# A nanobody against a PepSY domain-containing protein

The target was a PepSY domain-containing protein from an unclassified Hyphomicrobium, possibly a single domain of the full protein, and the binder was a nanobody (VHH).

Target sequence: MHPLFKAFIVAGLAGVLPGPSAADTPSGLADLAGVKGRDGESELLARGYTFHHGAEAKNGKITVWWNGVTQSCVEVLTQDGRYAAITTAPVKECEGDPR

Starting design: QVQLQESGGGLVQAGGSLTLSCAVSGLTDSLDAMGWFRQAPGKEREFVAAISWSDGSTYYTDSVKGRFTISRDNAKNTVFLQMNSLKPEDTAVYYCAAGSYFGAGLAGYEQIYNYWGQGTQVTVSS

Here is the predicted structure of the unmutated complex.
């Protein structure tokens, strides 16, 4: 049993309001921030993630990835060909039919 | 083409309330994310709240939790922001935004919102 409640955003104490940010990024994926999209996809696959689905974003795309070993769902915003944000998504985002 | 029209802004004393509305029209079938952003003078535009059309999930920035409520009326294609316990720090131009993807971790990123309204001014006097 983990005593972790909903993630409380510690960054809200800093006086600059980060959006959903690196504080929401899984620690094992923080090194992928800013990488080229193809390199990021290769690394996600190598780390056990499988592609679930995608969506369009302004000047970019959103991709959603599932890791069955860690039971983790992540969503990635790509802008101008680079990973602009990597965030944990609720598991329900990775449930249902992929693609 | 999607068009967004905000209304409901104005001048209010601290502690007061306002309701903002965002009427959504045009080719709305692919929309899922609706959000409110705000921009105070001299500051970058910041996320306030978002709601999913499809399942009603909501997300808020920390400084408005417990004071602001985002809601939707799917029959009227309208999104609302109820703002209670207003503070001078809430003074800003408020923008409605819409996009095709709702994700909790990405809801605060402007880039997921493809369509934007013109903004409505909210001024909270002390």
């Amino acid at each position: 049993m983990h005593p972790l409640f909903k993630a409380f955003i510690v960054a809200g104490l800093a006086g600059v309001l980060p959006g959903p940010s690196a504080a929401d990024t899984p620690s094992g994926l923080a090194d992928l921030a800013g990488v080229k999209g193809r390199d990021g996809e290769s690394e996600l696959l190598a780390r056990g993630y499988t592609f679930h689905h995608g969506a369009e974003a302004k000047n970019g795309k959103i991709t959603v990835w599932w890791n069955g070993v860690t039971q983790s769902c992540v969503e990635v915003l790509t802008q101008d060909g680079r990973y602009a944000a990597i965030t944990t998504a609720p598991v329900k985002e990775c449930e249902g039919d992929p693609r | 083409q999607v068009q967004l029209q905000e209304s409901g802004g104005g001048l209010v004393q601290a502690g007061g309330s306002l309701t903002l509305s965002c009427a959504v029209s045009g080719l709305t079938d692919s929309l899922d994310a609706m959000g409110w952003f705000r921009q105070a003078p001299g500051k970058e535009r910041e996320f306030v709240a978002a709601i999913s059309w499809s399942d009603g999930s909501t997300y808020y920035t920390d400084s408005v939790k417990g004071r602001f409520t985002i809601s939707r009326d799917n029959a009227k294609n309208t999104v609302f922001l109820q703002m209670n316990s207003l503070k001078p720090e809430d003074t800003a131009v408020y923008y409605c935004a819409a996009g095709s993807y709702f994700g909790a971790g990405l809801a605060g990123y402007e880039q997921i919102y493809n369509y934007w309204g013109q903004g409505t001014q909210v001024t909270v006097s002390s």

Nothing was measured in a laboratory: the structures and the effect of each change were all computed. Numbering is sequential along each chain rather than by an antibody scheme. Residues numbered 100 or above belong to the binder, as does position 55 when written as D55 or G55; all others named belong to the target.

The starting design laid its CDR3 loop across the target's strands. Y101 rested on A55, I62, V64 and E75 and hydrogen-bonded to E75, as did the backbone of G105. L106 covered I62, E75 and L77, I112 also met I62, and A104 lay against P90. Y109 sat on P20, L77 and A85, with a hydrogen bond to the P20 backbone. Q111 leaned on Q79 and formed a backbone-to-backbone hydrogen bond with K58. From CDR2, D55 made a salt bridge with the target's K92.

## Step 1: Y101->R + Q111->R

Y101->R + Q111->R was strongly disfavored by the calculation relative to the starting design, which remained the running best. The variant had no reliable placement on the target. Arginine at 101 put a flexible, charged chain where a ring had covered the nonpolar A55, I62 and V64, while arginine at 111 added positive charge near the target's K58. Either could have been responsible.

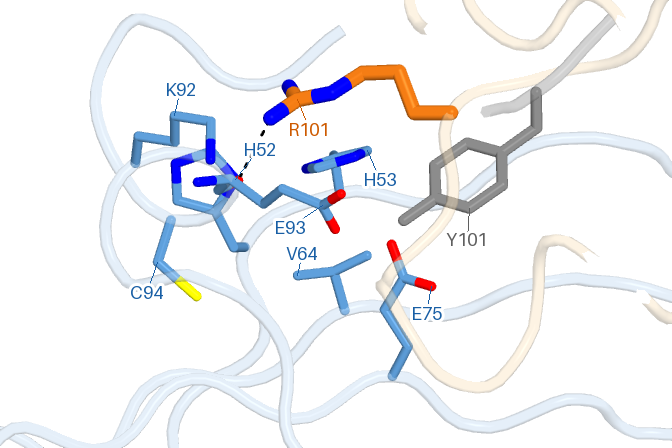
Y101->R near the target's H53, V64, E75 and E93, with the old side chain in gray, the new one in orange and target residues in blue. Throughout, dashed lines are the polar contacts of just the one model drawn; the text goes by what most predictions agree on, which may be fewer bonds.

## Step 2: Q111->T

Predicted affinity decreased with Q111->T, and the substitution was set aside. Glutamine had lain against the target's Q79 while its backbone bonded to K58. Threonine is shorter but can make the same backbone bond. With no dependable model of this complex, the contacts did not explain the decrease.

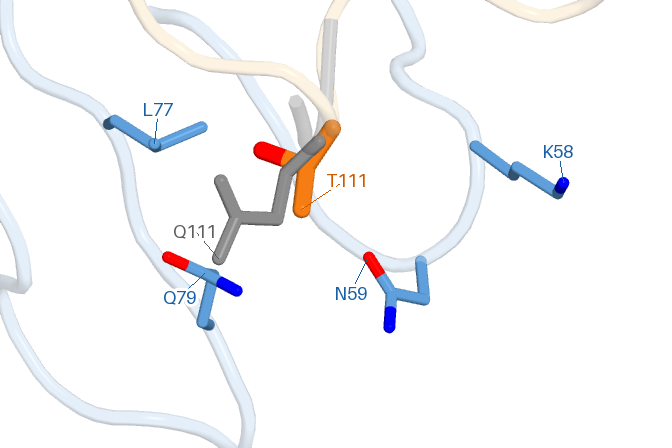
Q111->T beside the target's K58, N59, L77 and Q79.

## Step 3: G103->S

G103->S was computed to be favorable and became the running best. Glycine had only grazed the target's E75, whereas serine hydrogen-bonded to it, and the bond from the G105 backbone to E75 disappeared. A small hydroxyl is a natural partner for a carboxylate, so the gain may reflect a better-placed donor. Serine may also have made the loop less flexible.

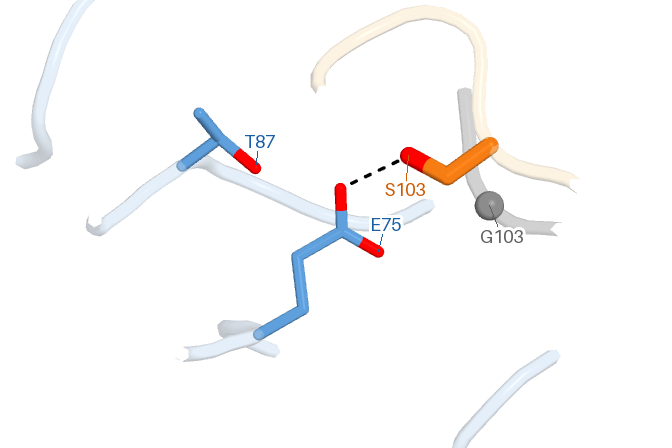
G103->S with the target's E75 and T87.

## Step 4: I112->V + N114->L

With I112->V + N114->L, predicted affinity increased greatly, and both substitutions joined S103 in the running best. Asparagine at 114 had merely brushed the target's E56, A57 and K58; leucine settled against E56 and A57. The smaller valine at 112 gave up isoleucine's close fit with I62, keeping only slight contact with it and E56.

Leucine can bury an alanine methyl group and the carbon stem of a glutamate, which offers a plausible explanation. Neither substitution was tried alone, however, so the credit belongs to the pair.

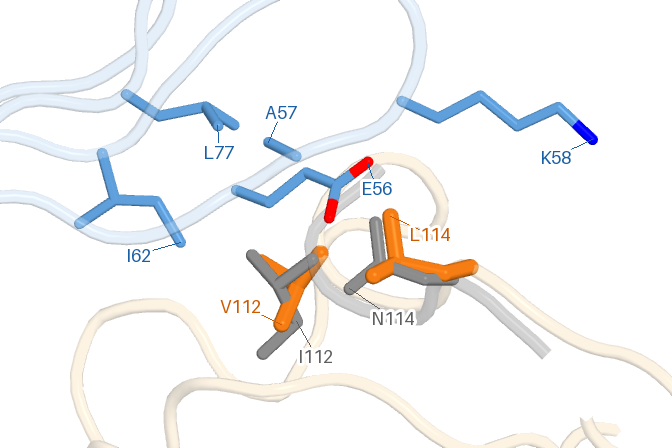
I112->V + N114->L among the target's E56, A57, K58, I62 and L77.

## Step 5: Y109->M

The calculation strongly disfavored Y109->M, and tyrosine was retained. In the running best, Y109 lay against the target's S21, L77 and A85 and hydrogen-bonded to S21. Methionine kept L77 and A85 but lost both interactions with S21. Nonpolar contact alone was apparently insufficient here, and the ring's shape, its hydroxyl or both may have mattered.

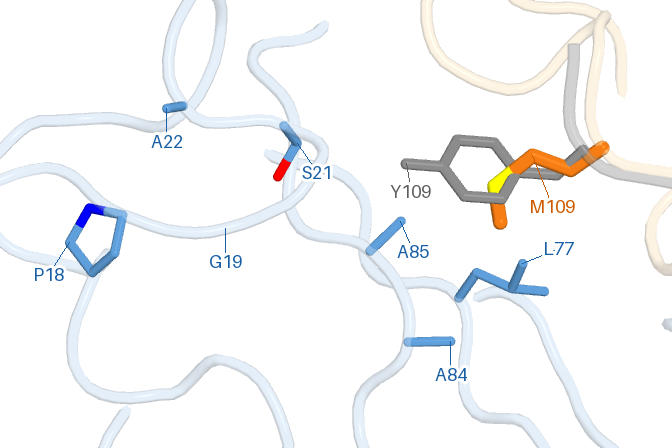
Y109->M near the target's S21, L77 and A85.

## Step 6: Y113->R

Y113->R brought a large decrease in predicted affinity and was dropped. Y113 had made no consistent contact with the target, yet the arginine variant could not be placed with confidence. Lost contacts therefore gave no explanation. The tyrosine may have supported the fold of CDR3, or the new charge may have been unwelcome near the target's K58.

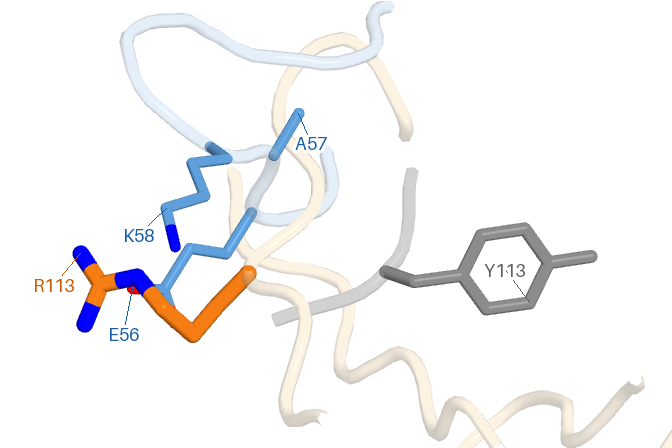
Y113->R laid onto the earlier design's pose, with the target's E56, A57 and K58.

## Step 7: Y109->H + V112->Y

Y109->H + V112->Y was computed to be highly unfavorable, leaving the running best unchanged. No trustworthy arrangement of the complex emerged. Histidine is smaller and more polar than the tyrosine that had spanned the target's S21, L77 and A85. At 112, a large ring replaced a valine that lightly touched E56 and I62. Poorer coverage at the first site or crowding at the second could account for the result.

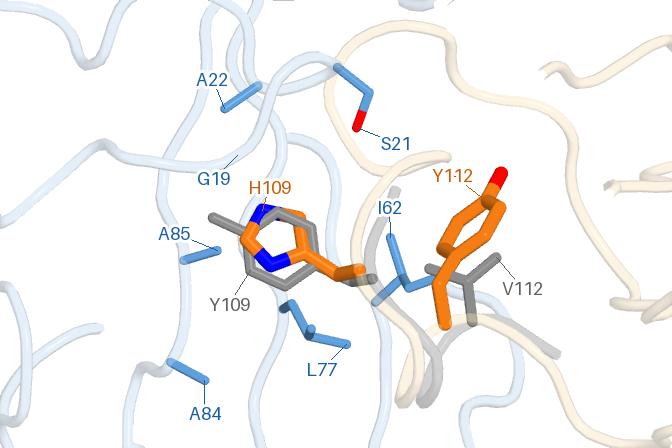
Y109->H + V112->Y with the target's S21, I62, L77 and A85.

## Step 8: Y101->W + Y109->L + Q111->E

Predicted affinity fell sharply with Y101->W + Y109->L + Q111->E, and none of the three was kept. The binder shifted on the target. Tryptophan preserved the contacts Y101 had made with A55, I62, V64 and E93, along with the hydrogen bond to E75. It added H53 but no longer lay against E75.

Leucine at 109 lost the bond to S21 and only skimmed P18, L77 and A85. Glutamate at 111 kept the K58 backbone bond but lost the hydrogen bond that Q111 had by then formed with Q79. V112 moved onto I62, while L106 left L77. The loosened cover over L77 may have outweighed anything the larger ring offered.

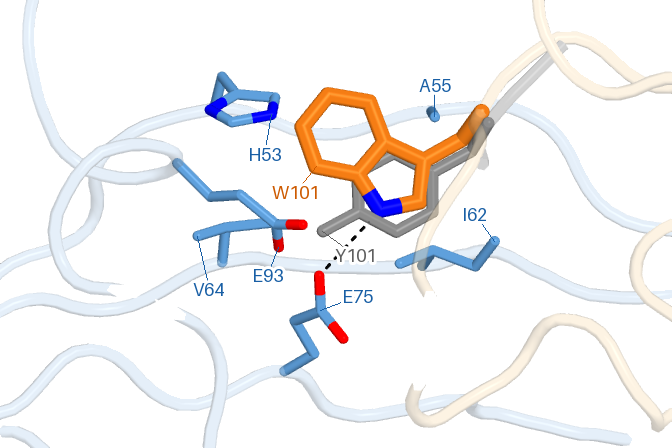
Y101->W among the target's H53, A55, I62, V64, E75 and E93.

## Step 9: F102->Y

F102->Y left predicted affinity essentially unchanged and was not adopted at this step. Neither ring made lasting contact with the target, so the added hydroxyl presumably had nothing there to gain or disturb.

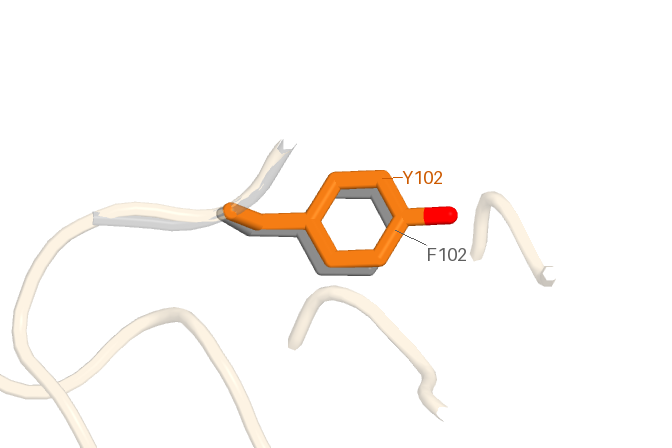
F102->Y, with no target residue close enough to be drawn.

## Step 10: S100->H

S100->H was computed to be about neutral, and serine stayed. Serine had hydrogen-bonded to the backbone of the target's E56, whereas histidine made only glancing contact with that residue. The bond apparently contributed little overall, a reminder that a visible hydrogen bond need not be an important one.

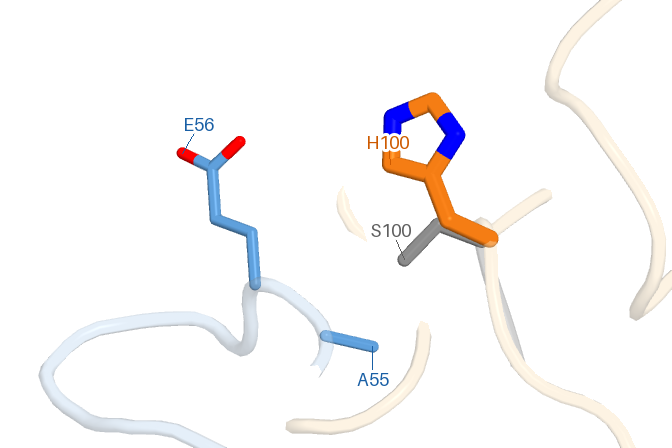
S100->H beside the target's A55 and E56.

## Step 11: Y101->Q + S103->R + Y109->S

Y101->Q + S103->R + Y109->S was heavily disfavored by the calculation, and the running best stood. The variant's position was uncertain. It lacked both the ring over the target's A55, I62 and V64 and the ring over L77 and A85, and a long arginine replaced the serine bonded to E75. Arginine can pair with glutamate, but that possibility was probably no match for the lost nonpolar cover.

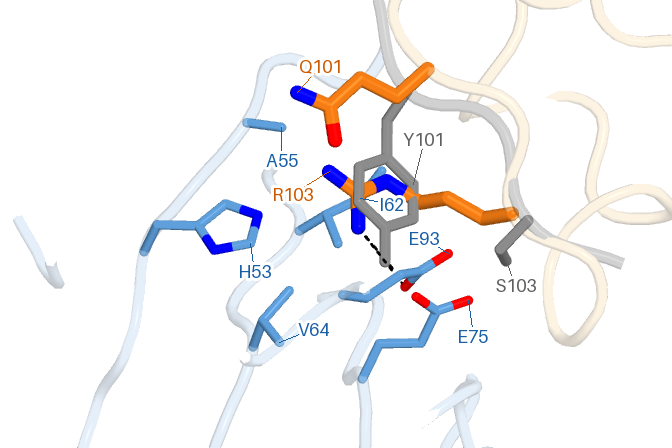
Y101->Q + S103->R near the target's A55, I62, V64, E75 and E93.

## Step 12: D55->G + F102->Y + Q111->T

Predicted affinity increased with D55->G + F102->Y + Q111->T, and all three entered the running best. The binder's G55 gave up the salt bridge with the target's K92, and Y102 remained out of regular contact. T111 preserved the K58 backbone bond and both the packing and the hydrogen bond with Q79, and it also rested against K58. Its neighbor V112 now fitted against I62 and L77.

Closer packing around 111 and 112 may explain the gain, but no single substitution can claim it. Q111->T alone had been unfavorable in the starting design, and F102->Y alone had been neutral. The effect of threonine thus seemed to depend on the surrounding sequence.

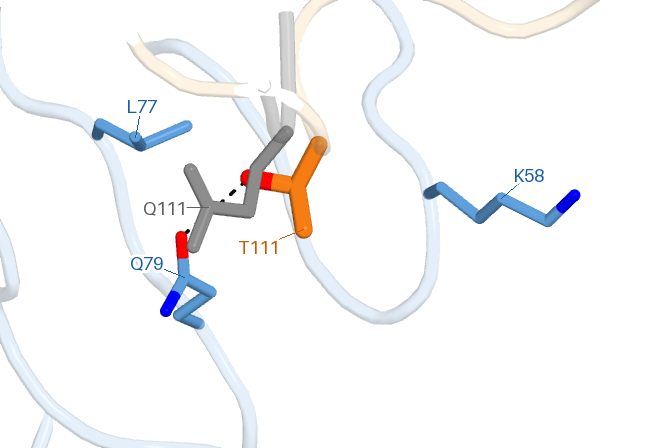
Q111->T with the target's K58, L77 and Q79.

## Step 13: S103->Y + L114->A

S103->Y + L114->A was computed to be very unfavorable and was discarded. The complex could not be modelled reliably. Tyrosine introduced bulk where a compact serine had bonded to the target's E75, and alanine removed most of the side chain that by now covered E56, A57 and K58. Crowding and lost packing were both possible causes.

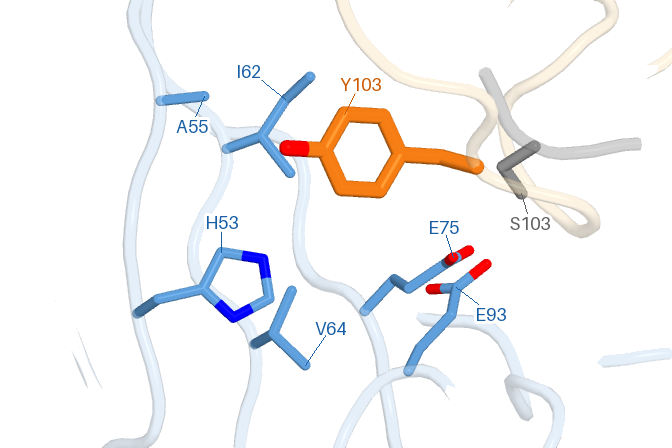
S103->Y near the target's H53, I62, V64, E75 and E93.

## Step 14: G105->P + Y109->S + L114->R

A steep decrease in predicted affinity followed G105->P + Y109->S + L114->R, so the running best was kept. No well-defined binding mode was found. G105 had lain just within reach of the target's E75 and T87, and proline would restrict the loop there. Serine removed the ring from L77 and A85, while arginine replaced the leucine on E56, A57 and K58 with a charged group. Their separate costs could not be resolved.

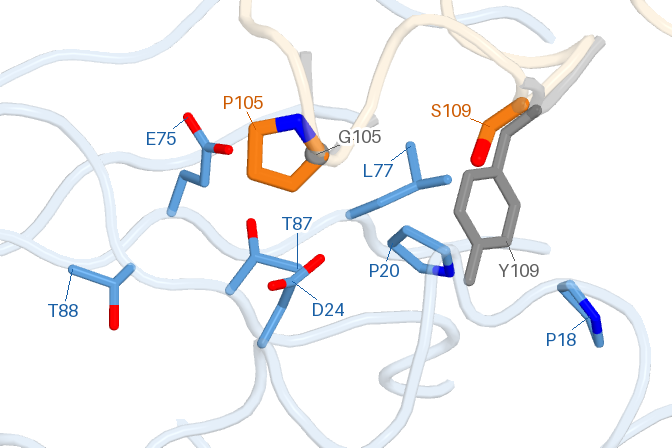
G105->P + Y109->S laid onto the earlier design's pose, with the target's P20, E75, L77 and T87.

## Step 15: Y109->F + Y113->N

The calculation weighed heavily against Y109->F + Y113->N, and both tyrosines stayed. The variant's placement was unreliable. In the running best, Y109 rested on the target's L77 and A85 without its earlier hydrogen bond, a role phenylalanine might be expected to fill, and Y113 only brushed K58. These contacts explained little. Together with step 6, the result suggested a structural role for Y113, although a need for the Y109 hydroxyl could not be excluded.

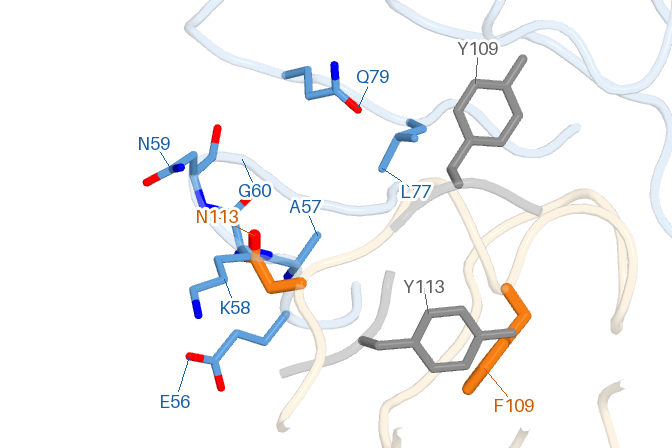
Y109->F + Y113->N laid onto the earlier design's pose, with the target's E56, A57, K58, L77 and Q79.

## Step 16: Y101->F + L106->A

Y101->F + L106->A decreased predicted affinity by a wide margin and was not carried forward. There was no convincing model of the bound variant. Phenylalanine lacks the hydroxyl with which tyrosine could bond to the target's E75, and alanine is probably too short to cover I62, E75 and L77 as leucine had. Two modest-looking deletions thus affected the same central patch, and either may have been costly.

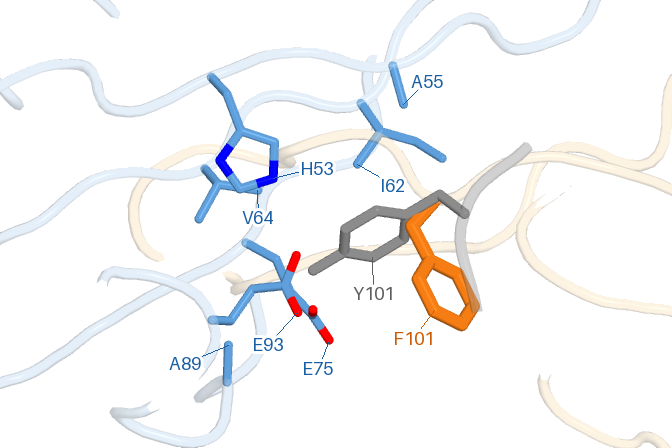
Y101->F laid onto the earlier design's pose, among the target's A55, I62, V64, E75 and E93.

## Step 17: Y101->S + L106->F + Y109->L

Y101->S + L106->F + Y109->L was strongly disfavored by the calculation, and the running best held. The binder moved to a different position. Phenylalanine at 106 kept leucine's contacts with the target's I62, E75 and L77 and extended to P20, V76, A85 and T87. Serine at 101, however, lost the E75 bond and retained only a light touch on A55. Leucine at 109 scarcely reached L77, and V112 came away from it. Broader contact at one position apparently could not replace the two tyrosines.

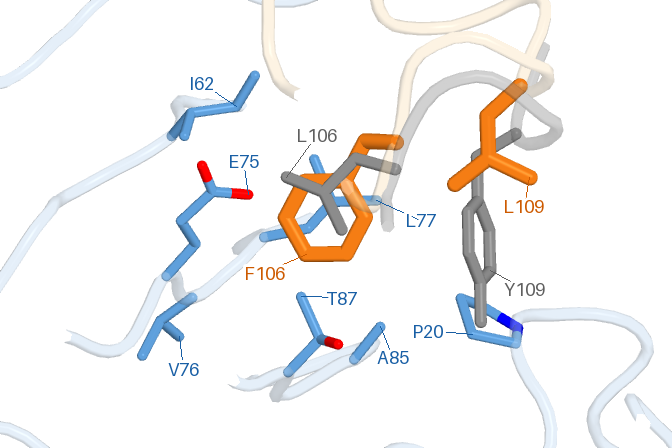
L106->F + Y109->L with the target's P20, I62, E75, V76, L77, A85 and T87.

## The final design

The best design overall was the one from step 12, carrying D55->G + F102->Y + G103->S + Q111->T + I112->V + N114->L. Its predicted affinity was far above that of the starting design, and its interface was modelled with confidence.

Final design: QVQLQESGGGLVQAGGSLTLSCAVSGLTDSLDAMGWFRQAPGKEREFVAAISWSGGSTYYTDSVKGRFTISRDNAKNTVFLQMNSLKPEDTAVYYCAAGSYYSAGLAGYETVYLYWGQGTQVTVSS

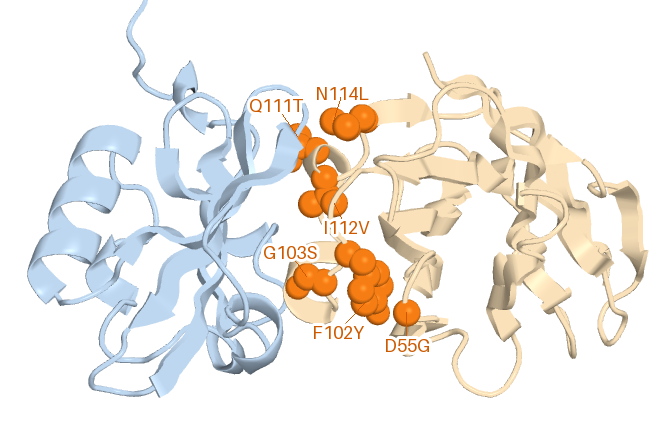
The whole final complex, with the target in pale blue, the binder in pale orange and the side chains that differ from the start as orange spheres.

## What the target wants from a binder

The predictions favored a CDR3 that covered the nonpolar strand surface and supplied hydroxyl groups to the target's E75. They favored tyrosine at 101, lying over A55, I62, V64 and E93 and bonding to E75, with a small serine at 103 as a further donor. Leucine at 106, tyrosine at 109 and valine at 112 together covered I62, L77 and A85. At the edge, the favored design had leucine at 114 against E56, A57 and K58, and threonine at 111 bonded to Q79 and the K58 backbone. Of the gains, only that of S103 came from a lone substitution.

The calculations argued against replacing Y109 or Y113, despite the latter's minimal contact. Every variant that replaced Y101, L106 or L114, or put a bulky residue at 103, was also disfavored, though always in combination with other changes. No variant that introduced arginine into CDR3 was favored. Positions 100 and 102 tolerated the substitutions tried, and the salt bridge from the binder's D55 to the target's K92 appeared dispensable.